A nanobody against a Halomonas PqqD family chaperone

The starting design is a nanobody that lays its CDR3 loop across a strand and neighboring helices of a PqqD family peptide modification chaperone from Halomonas.

The target sequence, possibly one domain of the protein: MQKQLDISCCVQRAVSPLSSQVGDDLVLLSVERGMYYGVPVVGRRIWELMDKQVAISAICDQLMREFTVDRDTCENQVLDFIGQLEEEKLVKLVVSI

The starting nanobody: EVQLVESGGGLVQAGGSLRLSCAASGSVTSDNPMGWYRQAPGKQRVVVASIEGSGSTDYSNSVKGRFTISRDNAKNTVYLQMNSLKPEDTAVYYCWLRKTAFLYYWGQGTQVTVSS

The two are predicted to dock like this:
Amino acid sequence: MQKQLDISCCVQRAVSPLSSQVGDDLVLLSVERGMYYGVPVVGRRIWELMDKQVAISAICDQLMREFTVDRDTCENQVLDFIGQLEEEKLVKLVVSI
Amino acid sequence: EVQLVESGGGLVQAGGSLRLSCAASGSVTSDNPMGWYRQAPGKQRVVVASIEGSGSTDYSNSVKGRFTISRDNAKNTVYLQMNSLKPEDTAVYYCWLRKTAFLYYWGQGTQVTVSS
């Protein structure tokens, strides 16, 4: 089964990265890579929503209630962000059989 | 995967100059914005300078006219030329690269110390 990321996929943030807030940003530390990542306000909100398993479409629904953004922009930016996080092993794709 | 390596920091007298470099490698392109933050002891990290994929630059008011950011797109390397350095410029300087709208990477930092 190909693990192509789309809005129907469910995701959950990995437990392995350390996180803290610095100013308005969330800062993530990947222990595996020894690398720091900055996550601005909207990305911090996405990170919070992935505390438990959640569909990407549900993340987008919630962001559109909280921020002024059109659906296409929201979905593209969220998919791009989560896709990069998954590549860095900071989130997990949750697959149902 | 993205890796950032800063260099060029050190100890310099007030009025002197330093040039910082930051080489980006991995899945990066010239379209990725890059820039510098600095963090002085006991203070919050603050923006110093940025350069967009277009080459458009921006500077904090505290460094305008003294610092110049530039980029070599062929090497994915950004530079910070720091002239007329002051003791208040003493900080750890961090390179950053923006990968997506909500995610940026930053390096390990390089120390700049400006003595009076």

Residues are numbered sequentially along each chain, not by an antibody scheme. The nanobody's Y104 and W106 form backbone hydrogen bonds with G38 and Y36 in the target's strand, while its F102 and L103 meet F81 on a target helix. All structures here are predictions, and every binding outcome is computed from them rather than measured. Replacements are always in the nanobody, and each variant is compared with the parent, the best design up to that point.

The first variant makes three CDR3 replacements: A101P, F102L and Y105M. A101 rests on the target's Q77, and F102 on V42, G43, I46, Q77 and F81. Y105 lies against M35, Y37 and E88 and hydrogen bonds to Q84 and E88. Computed binding goes up, and this becomes the parent. P101 grazes P40, L102 touches G43 and F81, and M105 keeps tyrosine's packing partners without its hydrogen bonds. The nanobody's V2, L4 and S27 also pick up contacts, suggesting a slight reseating, though no single replacement can take the credit.

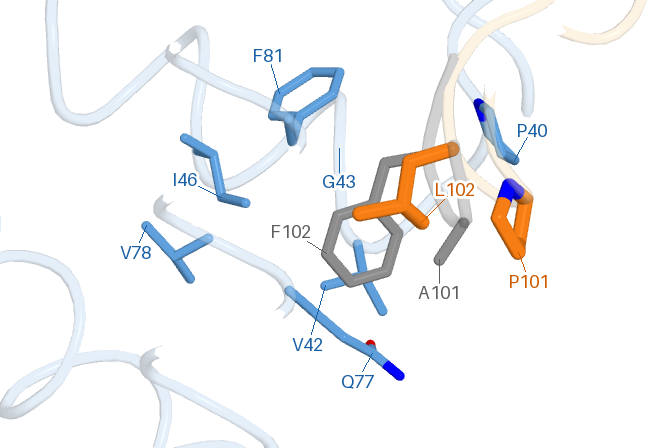
F102L and A101P near the target's P40, G43, Q77 and F81, with old side chains gray, new ones orange and target residues blue. Only one of the repeated predictions is pictured each time, with dashes for its possible hydrogen bonds; a bond that most other predictions lack is treated as absent in the text.

L103A shortens a leucine that sits against the target's Y37, F81 and L85. The variant is predicted to bind more weakly. Alanine reaches only F81, and new polar contacts elsewhere do not compensate. This hydrophobic patch probably needs a side chain long enough to span it.

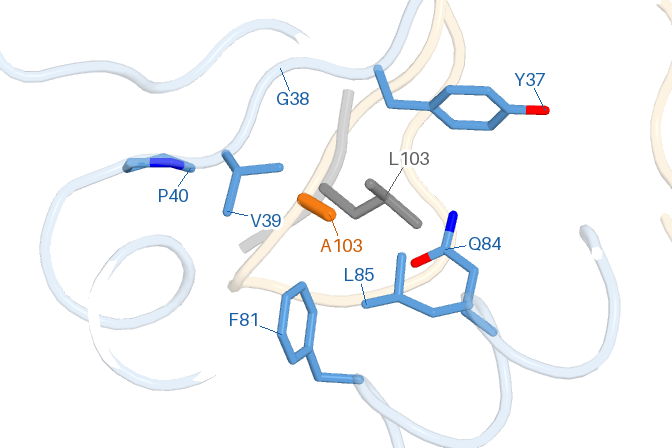
L103A beside the target's Y37, F81 and L85.

Next come K99Q, L103V and Y104H together. K99 hydrogen bonds to the target's Q84, L103 covers the patch just described, and Y104 pairs its backbone with G38. The modelled interface deteriorates sharply, and the prediction finds no reliable placement for the nanobody. Valine may be too short at 103, but the three effects cannot be separated.

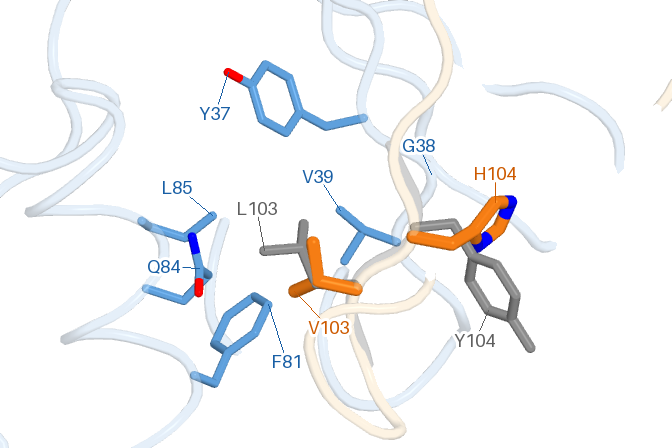
L103V and Y104H near the target's Y37, G38, F81 and L85.

M105R puts a positive charge where methionine lies across the target's M35, Y37 and E88. It comes out far behind in the prediction, with no trustworthy pose. Although E88 offers an opposite charge, arginine may be a poor fit beside the largely nonpolar M35 and Y37.

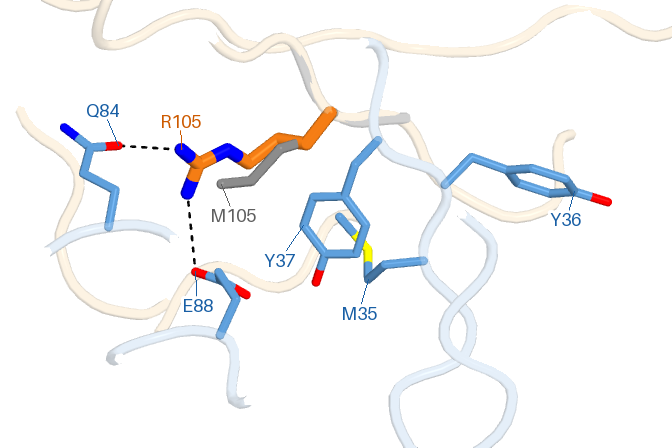
M105R beside the target's M35, Y37 and E88.

M105Y returns the original tyrosine to that same spot on M35, Y37 and E88. Computed binding goes down steeply. Tyrosine touches all three and adds a hydrogen bond to E88, so the contacts do not explain the drop. In this loop, flexible methionine may simply settle more easily than a rigid ring.

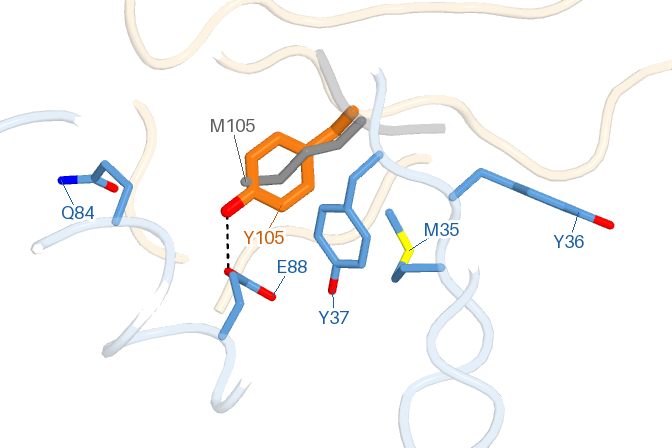
M105Y among the target's M35, Y37, Q84 and E88.

S27T and L103F alter a CDR1 serine that hydrogen bonds to the target's E87 and the leucine on Y37, F81 and L85. The prediction is about level with the parent, which stays. Threonine keeps the hydrogen bond, and phenylalanine extends to V39, Q84, E88 and L90. A larger ring seems to fit, but the wider contact brings no evident gain.

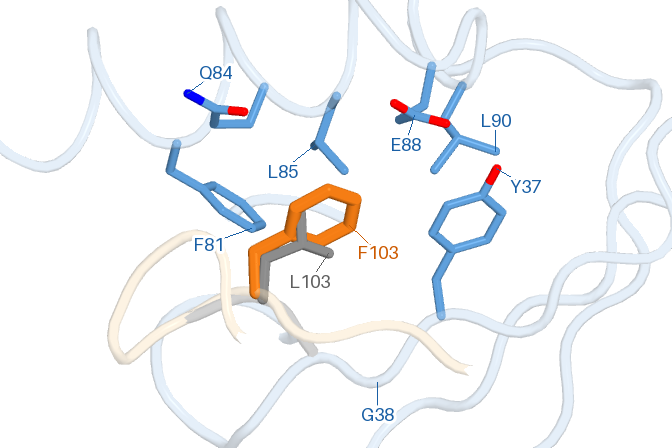
L103F against the target's Y37, F81, L85 and L90.

Y104F removes the hydroxyl from a residue that holds the target's G38 through its backbone. Computed binding is essentially unchanged, and the replacement is not kept. Phenylalanine preserves the backbone bond and leans on G38, so the hydroxyl appears dispensable.

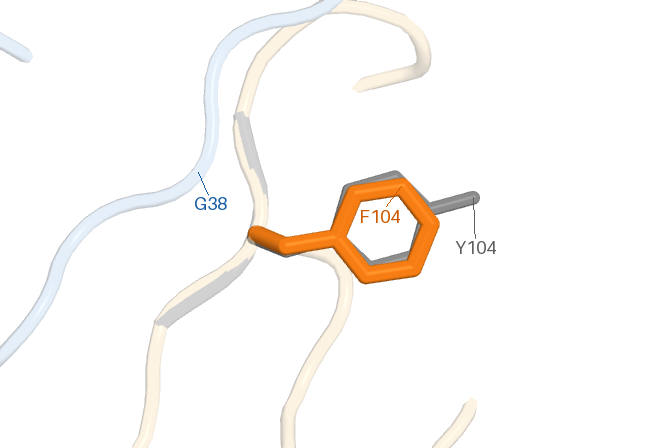
Y104F next to the target's G38.

T100A and L103Y replace a threonine that only brushes the target's D80 and Q84, and the leucine on Y37, F81 and L85. This variant scores below the parent in the prediction. A100 brushes the same pair, while Y103 gains V39 and a hydrogen bond to Q84 but loses L85. A hydroxyl may be unwelcome in this greasy patch, though the loss of threonine could also matter.

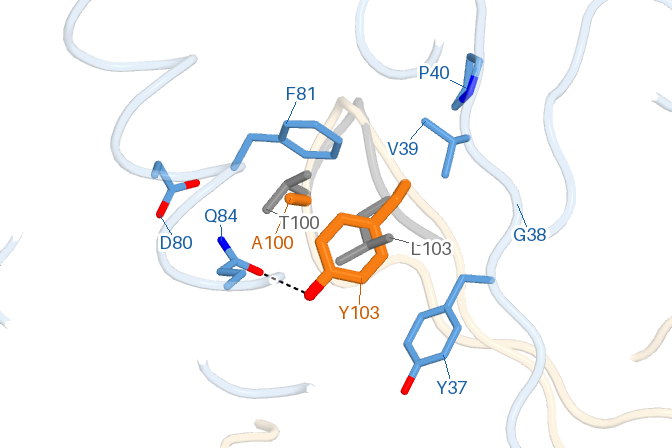
L103Y and T100A near the target's Y37, V39, D80, F81 and Q84.

Y104I exchanges the aromatic residue paired with the target's G38 for a branched aliphatic one. The modelled interface improves, making this the new parent. The backbone bond persists, and the nanobody's L102 now settles against P40. Isoleucine favors extended backbone conformations, so it may steady the pairing with the target's strand.

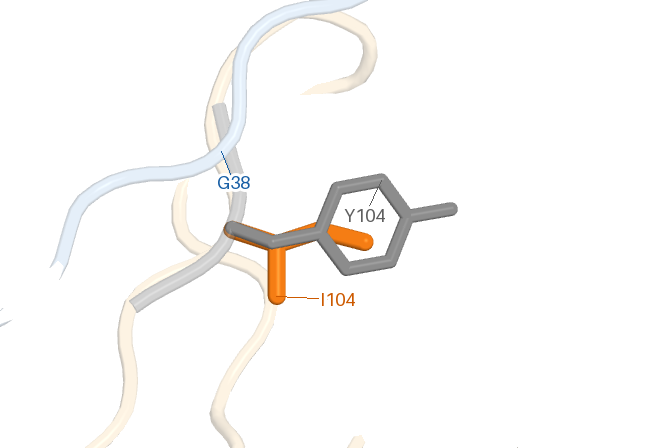
Y104I next to the target's G38.

P101Y and L102Y bring two rings into the loop, where proline skims the target's P40 and leucine contacts P40 and F81. Computed binding goes down. Y101 still only skims P40, while Y102 keeps leucine's partners and adds a hydrogen bond to Q77. The contacts offer no clear cause, though losing proline's constraint on the loop is one possibility.

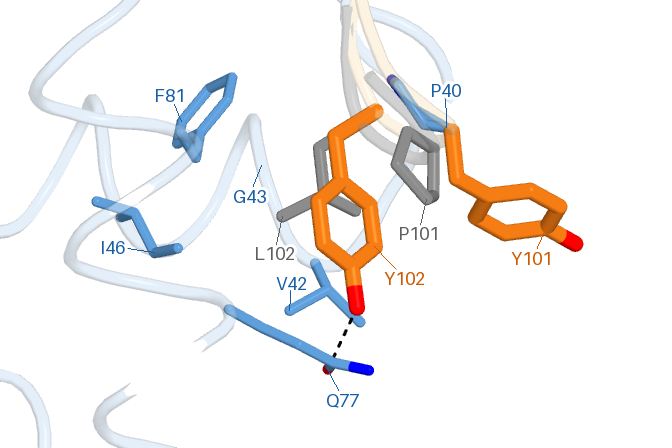
L102Y and P101Y near the target's P40, Q77 and F81.

M105R is now tried on the parent carrying I104, with methionine still against the target's M35, Y37 and E88. It is predicted to bind much more weakly, and again no dependable pose emerges. The repeat suggests that arginine suits this site poorly whether its neighbor is tyrosine or isoleucine.

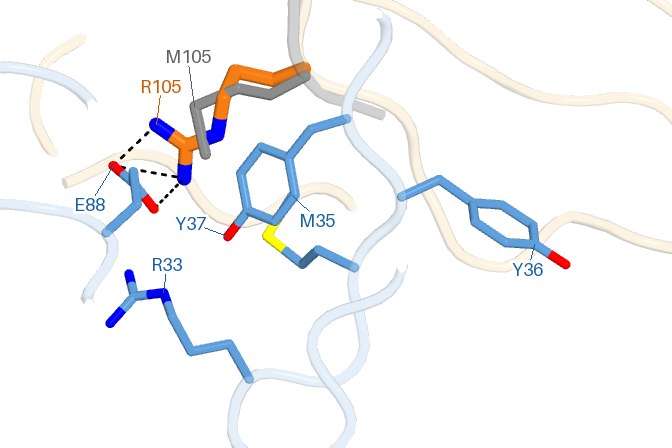
M105R near the target's R33, M35, Y37 and E88.

K99E and L102N reverse the charge of the lysine bonded to the target's Q84 and put an amide in place of the leucine on P40 and F81. The variant comes out behind in the prediction. E99 touches Q84 without the hydrogen bond, and N102 keeps leucine's neighbors. A polar group against F81 could be costly, as could added negative charge near a helix bearing D80, E87 and E88.

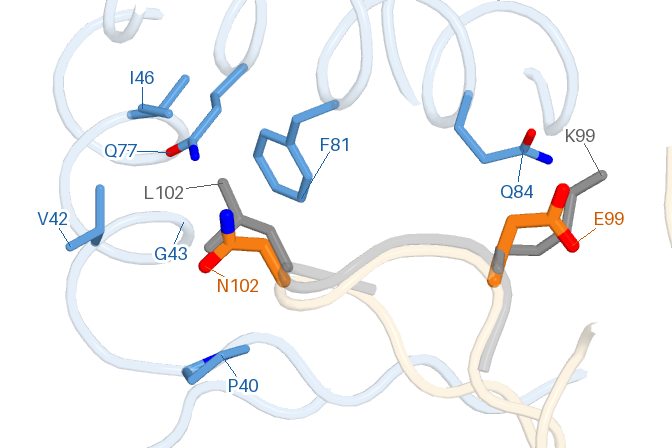
L102N and K99E near the target's P40, F81 and Q84.

P101D and L103G change the proline at the edge of the target's P40 and the leucine spanning Y37, F81 and L85. The modelled interface deteriorates badly. Aspartate lands near the like-charged D80, and glycine merely grazes G38. The nanobody's K99 also loses its bond to Q84, and L102 leaves P40. Repulsion and an uncovered hydrophobic patch probably both contribute.

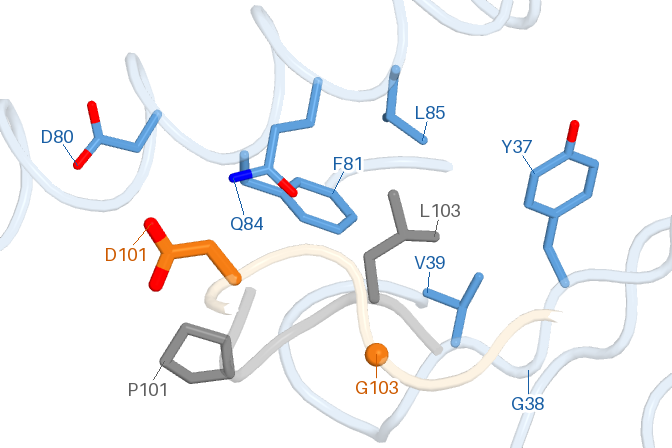
L103G and P101D near the target's G38, D80, F81 and L85.

K99Y and L103F place aromatics at the lysine bonded to the target's Q84 and the leucine on Y37, F81 and L85. The result scores far below the parent in the prediction. Y99 retains the hydrogen bond, and F103 spreads toward V39, E88 and L90 but loses F81. Since F103 was tolerated earlier while touching F81, the trouble may lie in Y99 or in how the rings fit this parent together.

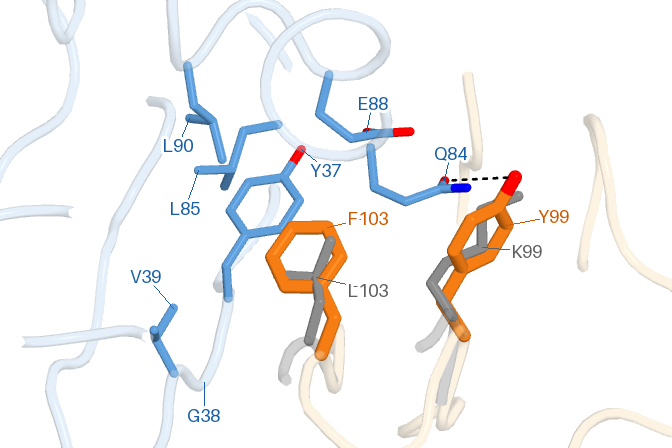
L103F and K99Y near the target's Y37, Q84, L85 and L90.

T29S trims a CDR1 residue that has no lasting contact with the target. Computed binding hardly moves, and the parent stays. Serine makes no steady contact either, which probably explains the indifference.

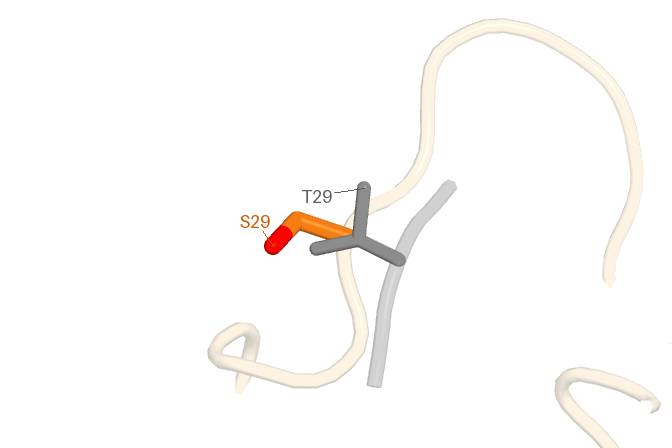
T29S, with no target residue close enough to be drawn.

M34R and K99A pair a change to a CDR1 methionine that has no steady target contact with removal of the lysine bonded to the target's Q84. The variant is predicted to bind more tightly and becomes the parent. R34 makes no steady contact, and A99 touches Q84 without a hydrogen bond. The nanobody's T100 now rests on D80 and F81, and P101 on Q77. A small residue at 99 may let the loop approach the helix, although an indirect effect of R34 cannot be excluded.

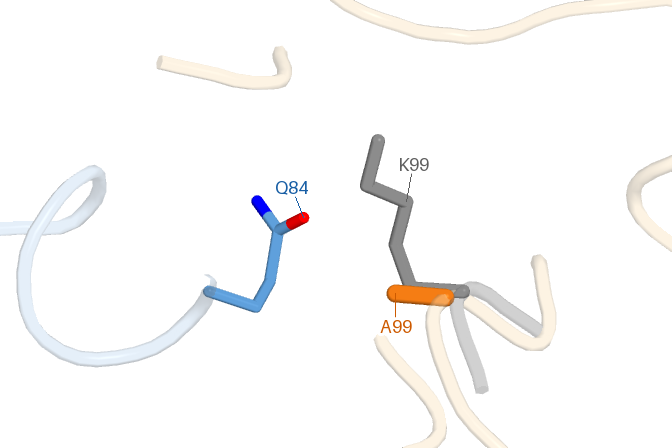
K99A beside the target's Q84.

S27D, L102S and I104L replace the serine bonded to the target's E87, the leucine now on V42 and F81, and the isoleucine paired with G38. Computed binding goes down a long way. D27 sits near the like-charged E87, S102 touches only F81, and L104 keeps the backbone bond. T100 also loses F81, and P101 loses Q77. Repulsion and reduced hydrophobic contact are plausible causes, but neither is isolated.

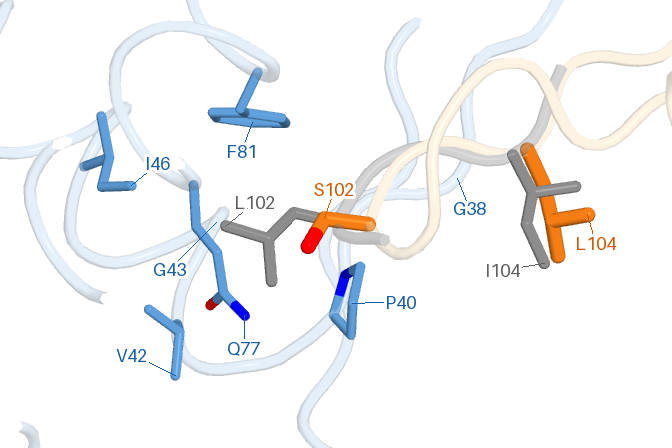
L102S and I104L near the target's G38, V42 and F81.

The best design overall carries M34R, K99A, A101P, F102L, Y104I and Y105M. It comes out far ahead of the start in the prediction, with a confidently modelled interface.

Its sequence: EVQLVESGGGLVQAGGSLRLSCAASGSVTSDNPRGWYRQAPGKQRVVVASIEGSGSTDYSNSVKGRFTISRDNAKNTVYLQMNSLKPEDTAVYYCWLRATPLLIMWGQGTQVTVSS

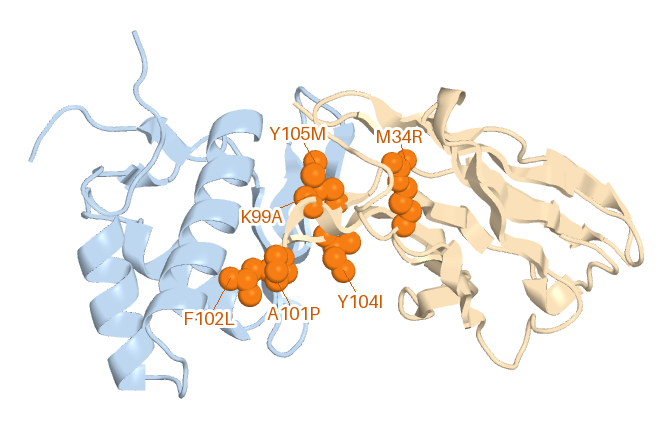
The final complex, with the target pale blue, the nanobody pale orange and side chains that differ from the start as orange spheres.

For this target, the predictions favor a nanobody that pairs its backbone with the strand at G38 and Y36, through positions 104 and 106, and covers the adjoining hydrophobic surface. They prefer isoleucine at 104 and methionine at 105, over the target's M35, Y37 and E88. Leucine suits 103, across Y37, F81 and L85, and also 102, against V42 and F81. Alanine at 99, threonine at 100 and proline at 101 accompany the best modelled fit to the helix, though none was tested alone, and a small hydroxyl side chain at 27 reaches the target's E87.

The predictions disfavor arginine or tyrosine at 105 and very small residues at 103. With less certainty, because the replacements came in groups, they also disfavor polar residues at 102 and acidic ones near the target's D80 or E87. Extra side-chain hydrogen bonds are no reliable guide here, since several variants gain one and still fall behind in computed binding.